The surface covered by this binder is a stretch of loop on an ArsR family transcriptional regulator from Clostridium, together with neighbouring patches of helix and strand. It offers a mix of greasy, polar and charged side chains, and our 89-residue minibinder meets it mainly with two helices.

Here is the target: MRVNYEILNILYHMEAWSKIVAATQKEIIAALAGEKVIFTEKTIYLHLRELIRLGYVKYGIMKLNAKTYYVSAKGLEWMKEMEKKDF

And here is the starting design: QDVLIVLDAPASSTASEIHAKLKEALKAAGLEKGSSLFIEALDNLIDFYIDFVMDGDDDGVQTRRDKKGRTTEVKVEGGNISILMKLPQ

Computed backbone of the complex, before any changes:
């Protein structure tokens, strides 16, 4: 839940909102690190797969054989509900 | 009560340029940047643009309707791309 929220939040603030501007896992990890949020590559990978399965994240256009990810409207709605519950 | 999204752009526009112009068009139509409706509309418009422009002929008109009653029309004519989407309120 916390890892899912942090991934969605960083994608949202990166404005990764469509297939064209989707971010790679490496870009997500770097952006999180810039906010002093550190997770292992394995943790990010597993949670991205879960977020895809839930429909909160979608695959974008591949960048040189790397998968890319962007936040969906469904994912944003989930983020807003989590914020209302005041983590 | 439809919200009308209108974009006109040269057919030579890059995908990034279209993405930026669509964001401006959504804001001009009164959608709050970063809202769920904004992001959903942007996602659908980009999907349709990719499908039509990347797979389509030089000129033509294509219309798509989704389950939520949104209709999108993309027109390529005379070196221009016109995108029109009705958003039910």
């Amino acid at each position: 839940m916390r890892v899912n929220y942090e991934i969605l939040n960083i994608l949202y603030h990166m404005e990764a909102w469509s297939k064209i501007v989707a971010a790679t896992q490496k870009e997500i990890i770097a952006a999180l690190a810039g906010e002093k949020v550190i997770f292992t590559e394995k943790t990010i990978y597993l949670h991205l797969r879960e977020l895809i399965r839930l429909g909160y994240v979608k695959y974008g256009i591949m960048k040189l054989n790397a998968k890319t990810y962007y936040v969906s409207a469904k994912g944003l709605e989930w983020m807003k509900e989590m914020e209302k519950k005041d983590f | 009560q439809d919200v009308l999204i209108v974009l006109d752009a040269p057919a030579s526009s890059t995908a990034s340029e279209i993405h930026a112009k669509l964001k401006e068009a959504l804001k001009a139509a009164g959608l709050e940047k970063g809202s769920s409706l904004f992001i959903e509309a942007l996602d659908n418009l980009i999907d349709f643009y990719i499908d039509f422009v990347m797979d389509g002929d030089d000129d033509g008109v294509q219309t798509r309707r989704d389950k939520k009653g949104r209709t999108t029309e993309v027109k390529v004519e005379g070196g221009n791309i016109s995108i029109l989407m009705k958003l039910p309120q």

The binder's first helix faces target residues Glu15, Ser18, Ile20 and Val21. Its second runs past the target's Trp17 and Lys19 and reaches Lys58, Tyr70, Ala73 and Glu77. Every structure and binding effect we discuss, however plausible, is computed and has not been measured. All edits are to the binder, and each step starts from the running best.

## Step 1: Position 47

We put serine in place of Asp47, on the second helix, and the model predicts improved binding. The aspartate lies against the target's Lys19 in a salt bridge, whereas serine offers that lysine a hydrogen bond. A charge pair is apparently unnecessary here, perhaps because a small neutral group costs less to strip of water. We carry Ser47 forward.

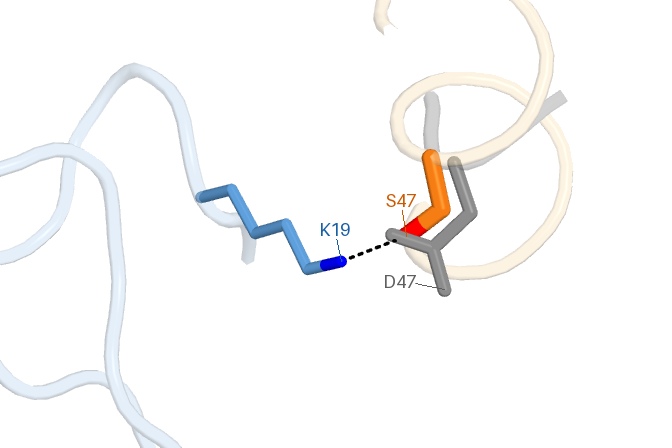
Serine in place of Asp47 beside target Lys19, with the old side chain gray, the new one orange and target residues blue. Here and below, any dashes link polar atoms that lie close in one sampled model; a bond that most other predictions lack is treated as absent in the text.

## Step 2: Position 33

With histidine in place of Lys33, in a binder loop, predicted affinity holds about steady. Lysine pairs with the target's Glu15 and rests on Trp17. Histidine keeps both partners, turning the salt bridge into a hydrogen bond, which may explain the even trade. Lys33 stays.

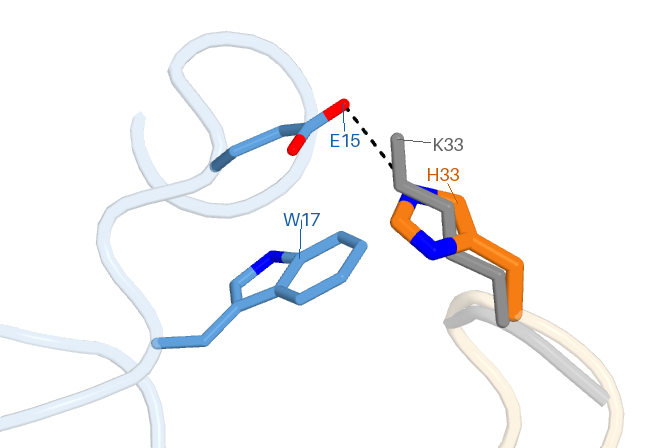
Histidine in place of Lys33, with target Glu15 and Trp17.

## Step 3: Positions 7, 36 and 65

This variant has glutamate in place of Leu7, proline in place of Ser36 and glutamate in place of Arg65. Set against the running best, it is predicted to be a weaker binder. Proline, on the second helix, adds the target's Leu76 to the existing contact with Glu77. The two strand positions have no lasting target contact, so the cost may lie in the binder's own fold. We keep none of these edits.

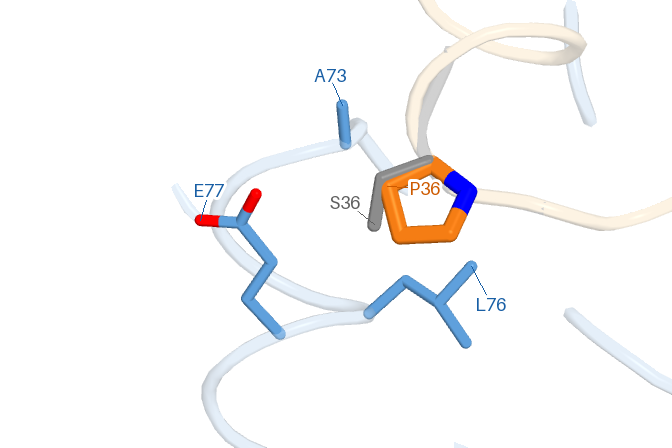
Proline in place of Ser36, with target Ala73, Leu76 and Glu77.

## Step 4: Positions 15, 16 and 19

On the first helix we put proline in place of Ala15, lysine in place of Ser16 and asparagine in place of His19. The model reports improved binding. Proline settles against the target's Ile20, which alanine only grazes. Lysine now brushes it too, and the binder's Tyr49 joins in. Asparagine preserves the hydrogen bond to target Ser18 and the contact with Val21. Better cover for Ile20 is a plausible reason, though no single edit can claim it. All three go forward.

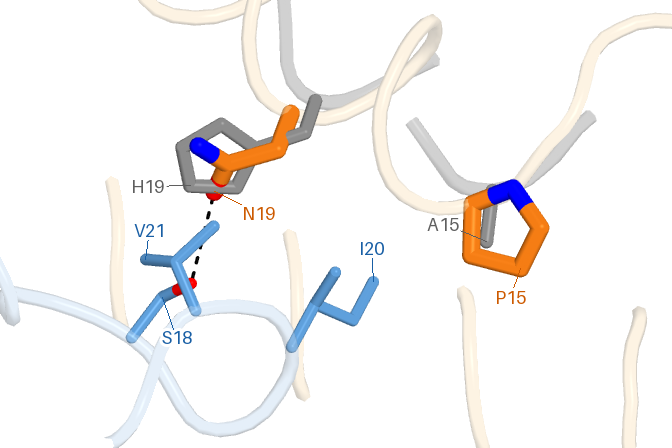
Asparagine in place of His19 and proline in place of Ala15, with target Ser18, Ile20 and Val21.

## Step 5: Positions 23 and 54

With arginine in place of Lys23 and phenylalanine in place of Met54, computed affinity hardly moves. Arginine keeps the first helix's salt bridge to target Glu15 and also leans on Trp17. Phenylalanine, on the second helix, gives up a faint contact with target Ile61. Either positive side chain seems to serve at 23, and the running best stands.

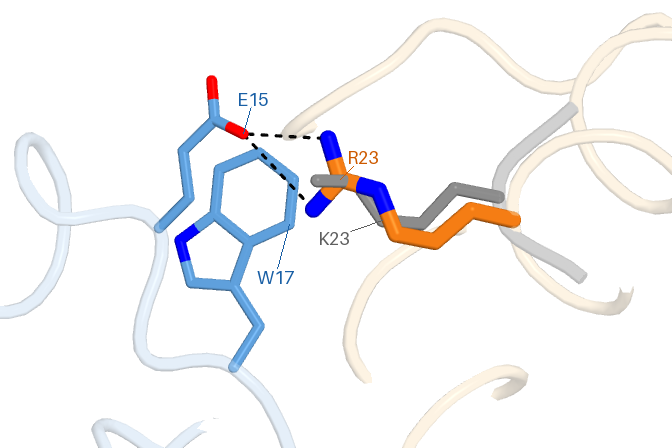
Arginine in place of Lys23, with target Glu15 and Trp17.

## Step 6: Positions 19 and 36

The variant with glutamine in place of Asn19 and tryptophan in place of Ser36 is, by prediction, a far weaker binder. Glutamine still bonds to target Ser18, and tryptophan trades Glu77 for packing and a backbone hydrogen bond at Ala73. Elsewhere, the binder's Leu42, Ser47 and Tyr49 lose their contacts with Ser18, Lys19 and Ile20, respectively. The larger side chains may be shifting the second helix out of position. Both are dropped.

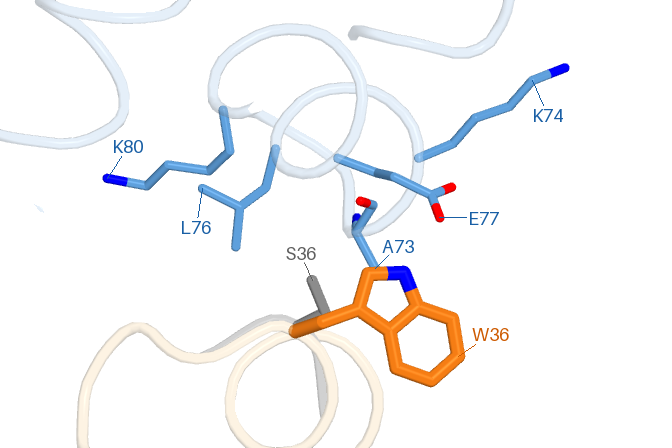
Tryptophan in place of Ser36, with target Ala73, Lys74, Leu76, Glu77 and Lys80.

## Step 7: Positions 19, 40 and 42

Next come tyrosine in place of Asn19, isoleucine in place of Glu40 and glutamate in place of Leu42. The model predicts severely impaired binding and cannot place the binder reliably, so we have no new contacts to read. Leucine normally lies against the target's Trp17 and Ser18, where burying a charge could be costly, and tyrosine may crowd the space by Ser18. These remain guesses, and we discard the set.

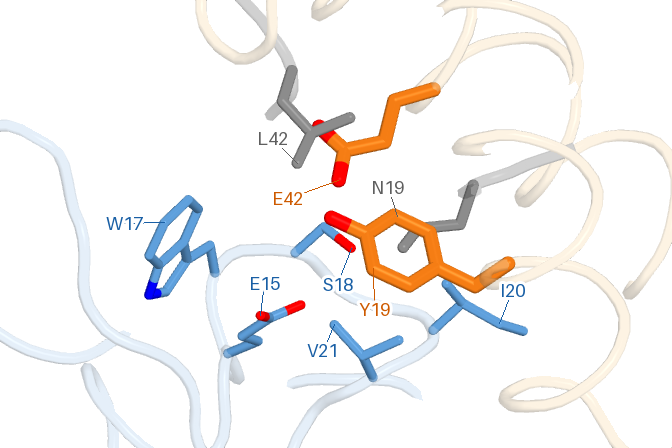
Tyrosine in place of Asn19 and glutamate in place of Leu42, with target Glu15, Trp17, Ser18, Ile20 and Val21.

## Step 8: Positions 33, 39 and 50

With alanine in place of Lys33, valine in place of Ile39 and proline in place of Ile50, predicted affinity falls sharply. Alanine reaches neither Glu15 nor Trp17 on the target. Valine keeps Trp17 but exchanges Tyr12 and Ala73 for Leu76. Proline loses isoleucine's contacts with Lys19, Ile20 and Ile61, and may distort the second helix. Any of these could hurt, and none is kept.

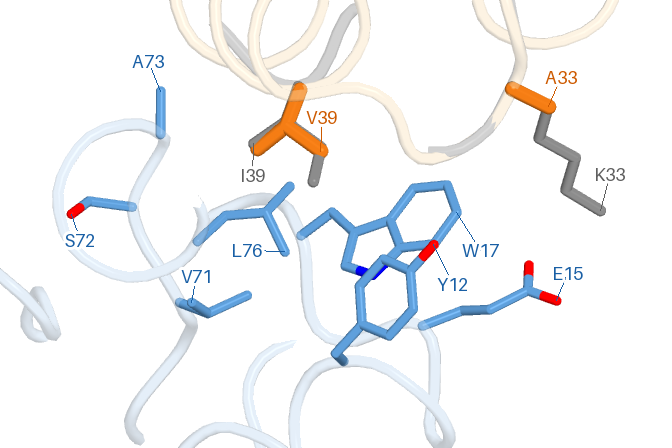
Valine in place of Ile39 and alanine in place of Lys33, with target Tyr12, Glu15, Trp17, Val71, Ser72, Ala73 and Leu76.

## Step 9: Positions 33, 36 and 40

Take glutamate in place of Lys33, threonine in place of Ser36 and threonine in place of Glu40. Against the running best, this is expected to bind more weakly. Position 33 still touches target Trp17, but now puts a negative charge beside Glu15, making repulsion a likely contributor. Thr36 keeps its contact with Glu77, while the target's Ala73 loses the binder's Ile39 and is only skimmed by Thr40. We leave these behind.

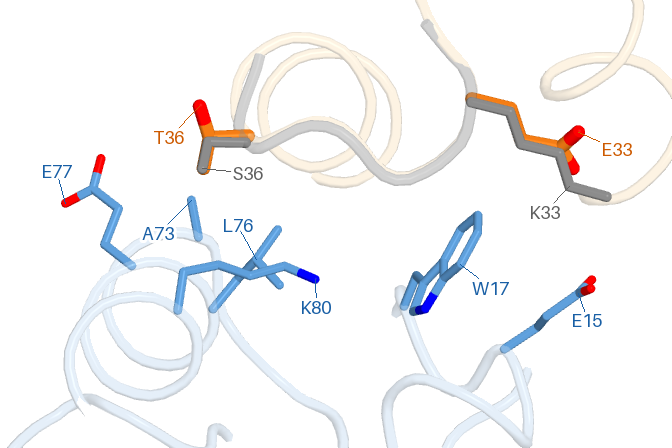
Threonine in place of Ser36 and glutamate in place of Lys33, with target Glu15, Trp17, Ala73, Leu76, Glu77 and Lys80.

## Step 10: Positions 40 and 76

For aspartate in place of Glu40 and arginine in place of Val76, the model shows improved binding. The shorter acid rests on target Ala73 just as glutamate does, and the binder's position 76, on a strand, makes no lasting contact either way. The contacts do not explain this gain. Both edits enter the running best.

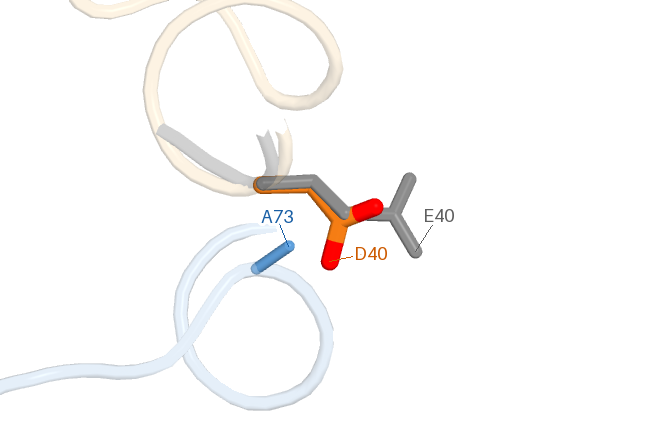
Aspartate in place of Glu40, with target Ala73.

## Step 11: Positions 23 and 42

With tyrosine in place of both Lys23 and Leu42, modelled affinity declines. Tyr23 stays against target Trp17 but forfeits the salt bridge to Glu15. Tyr42 keeps leucine's packing and adds a hydrogen bond to target Ser18, while the binder's Asn19 loses its own bond there and Pro15 leaves Ile20. The new bond apparently fails to cover the losses, and neither tyrosine stays.

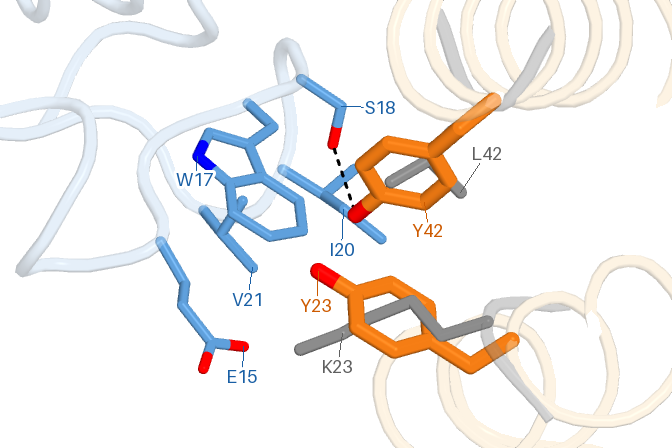
Tyrosines in place of Leu42 and Lys23, with target Glu15, Trp17, Ser18, Ile20 and Val21.

## Step 12: Positions 45, 46 and 84

The variant with methionine in place of both Leu45 and Ile46, and arginine in place of Leu84, is predicted to be a stronger binder. Only position 46 touches the target steadily, lying on Ser18 and Ile20 before and after. Flexible methionine may fit that loop better, and the binder's Asn19 now reaches Ile20. Yet several contacts disappear, including the bond from Ser47 to target Lys19, so the cause is uncertain. We adopt all three.

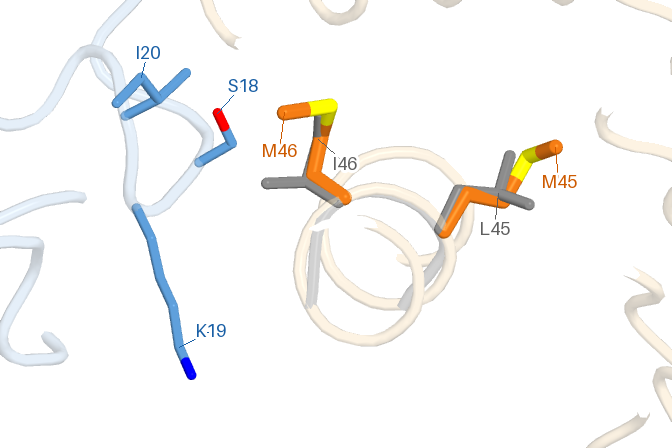
Methionines in place of Ile46 and Leu45, with target Ser18, Lys19 and Ile20.

## Step 13: Positions 12 and 36

For aspartate in place of Ser12 and valine in place of Ser36, the model finds binding essentially unaltered. The binder's position 12 sits in a loop with no steady target contact. In the running best, Ser36 hydrogen-bonds to target Glu77; valine trades that for packing across Leu76, Glu77 and Lys80. The two may roughly balance, and we keep the serines.

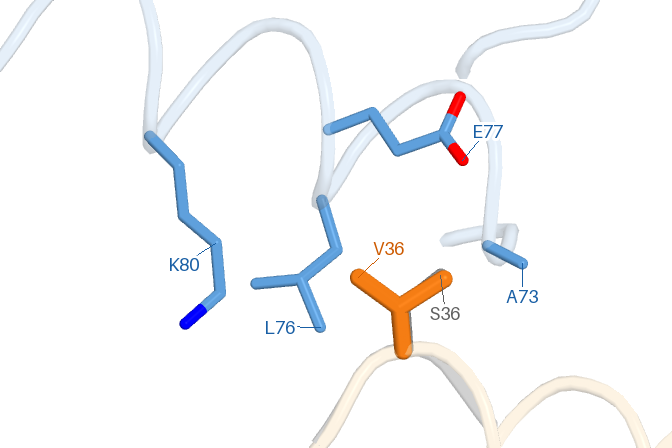
Valine in place of Ser36, with target Ala73, Leu76, Glu77 and Lys80.

## Step 14: Positions 53 and 55

With isoleucine in place of Val53 and alanine in place of Asp55, predicted affinity stays about level. Both lie on the second helix, and neither engages the target before or after, which fits the result. The running best is unchanged.

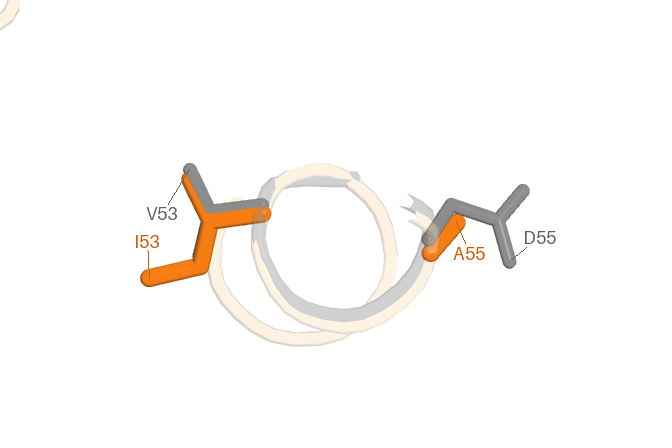
Isoleucine in place of Val53 and alanine in place of Asp55, with no target residue near enough to draw.

## Step 15: Positions 16, 19 and 43

Now we have serine in place of Lys16, arginine in place of Asn19 and glutamate in place of Asp43. This is computed to be a much weaker binder, with no trustworthy bound arrangement. Asp43 normally forms a salt bridge with target Lys58 and both bonds to and rests on Tyr70, a geometry that a longer acid might spoil. Arginine may also be too large beside target Ser18. We cannot separate these effects, and we keep none of the edits.

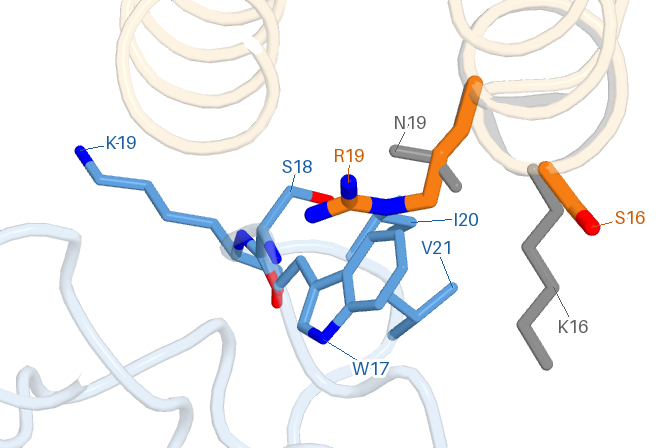
Arginine in place of Asn19 and serine in place of Lys16, overlaid on the earlier design's pose, with target Trp17, Ser18, Lys19, Ile20 and Val21.

## Step 16: Positions 36 and 50

For valine in place of both Ser36 and Ile50, the model indicates little change in binding. Val36 again exchanges a hydrogen bond for packing on the target's Leu76, Glu77 and Lys80. Val50 leaves target Lys19 and just grazes Ile61, suggesting that this position tolerates some trimming. Neither is carried forward.

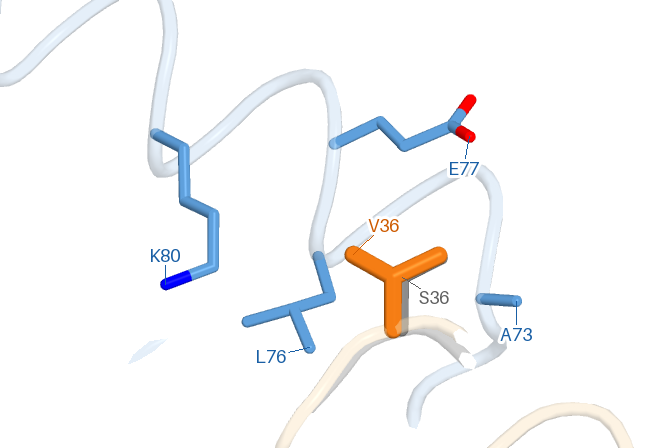
Valine in place of Ser36, with target Ala73, Leu76, Glu77 and Lys80.

## Step 17: Positions 85 and 87

With glutamine in place of Met85 and isoleucine in place of Leu87, predicted affinity improves. Both sit on the binder's fourth strand without steady target contact, so the interface offers no explanation, though an effect on the fold is possible. We keep both.

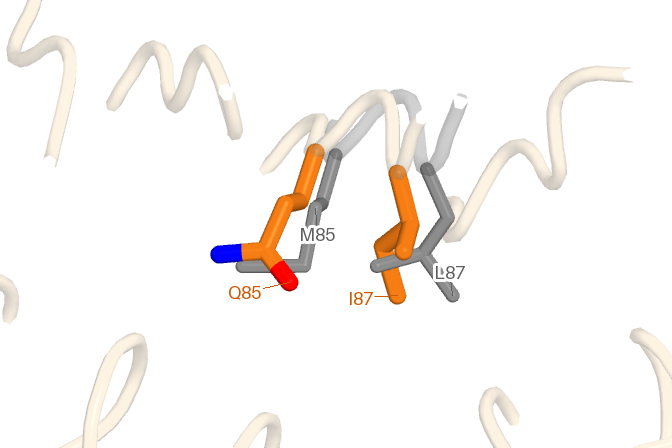
Glutamine in place of Met85 and isoleucine in place of Leu87, with no target residue near enough to draw.

## What the target wants

That design is our overall best, combining the edits of steps 1, 4, 10, 12 and 17. It is predicted to bind far better than the start, with a confidently modelled interface.

Its sequence is: QDVLIVLDAPASSTPKEINAKLKEALKAAGLEKGSSLFIDALDNMMSFYIDFVMDGDDDGVQTRRDKKGRTTEVKREGGNISIRQKIPQ

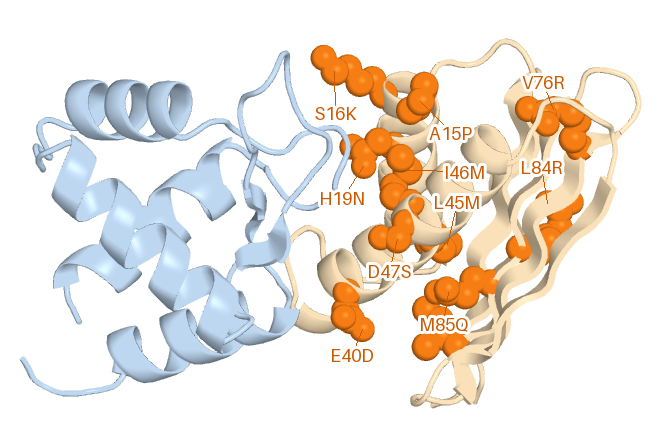
The final complex, with the target pale blue, the binder pale orange and side chains that differ from the start as orange spheres.

The predictions favor nonpolar cover for the target's loop. Binder residues Phe38, Ile39 and Leu42 lie on Trp17, Pro15 and Met46 on Ile20, and Ile50 along Lys19. Around them, the favored design sets positive side chains at 23 and 33 against target Glu15, although histidine also serves at 33. It uses Asn19 to bond with Ser18, the backbone of Gly34 with Tyr12, and Asp43 with Lys58 and Tyr70. Serine or valine suits position 36, aspartate fits at 40, and serine is preferred to aspartate at 47.

The predictions argue against a negative charge at 33 or 42, giving up the salt bridge at 23, tryptophan at 36 and proline at 50. They also discourage glutamine, tyrosine or arginine at 19 and a longer acid at 43. Each of these arrives alongside other edits, so treat them as suspects whose individual costs remain unknown.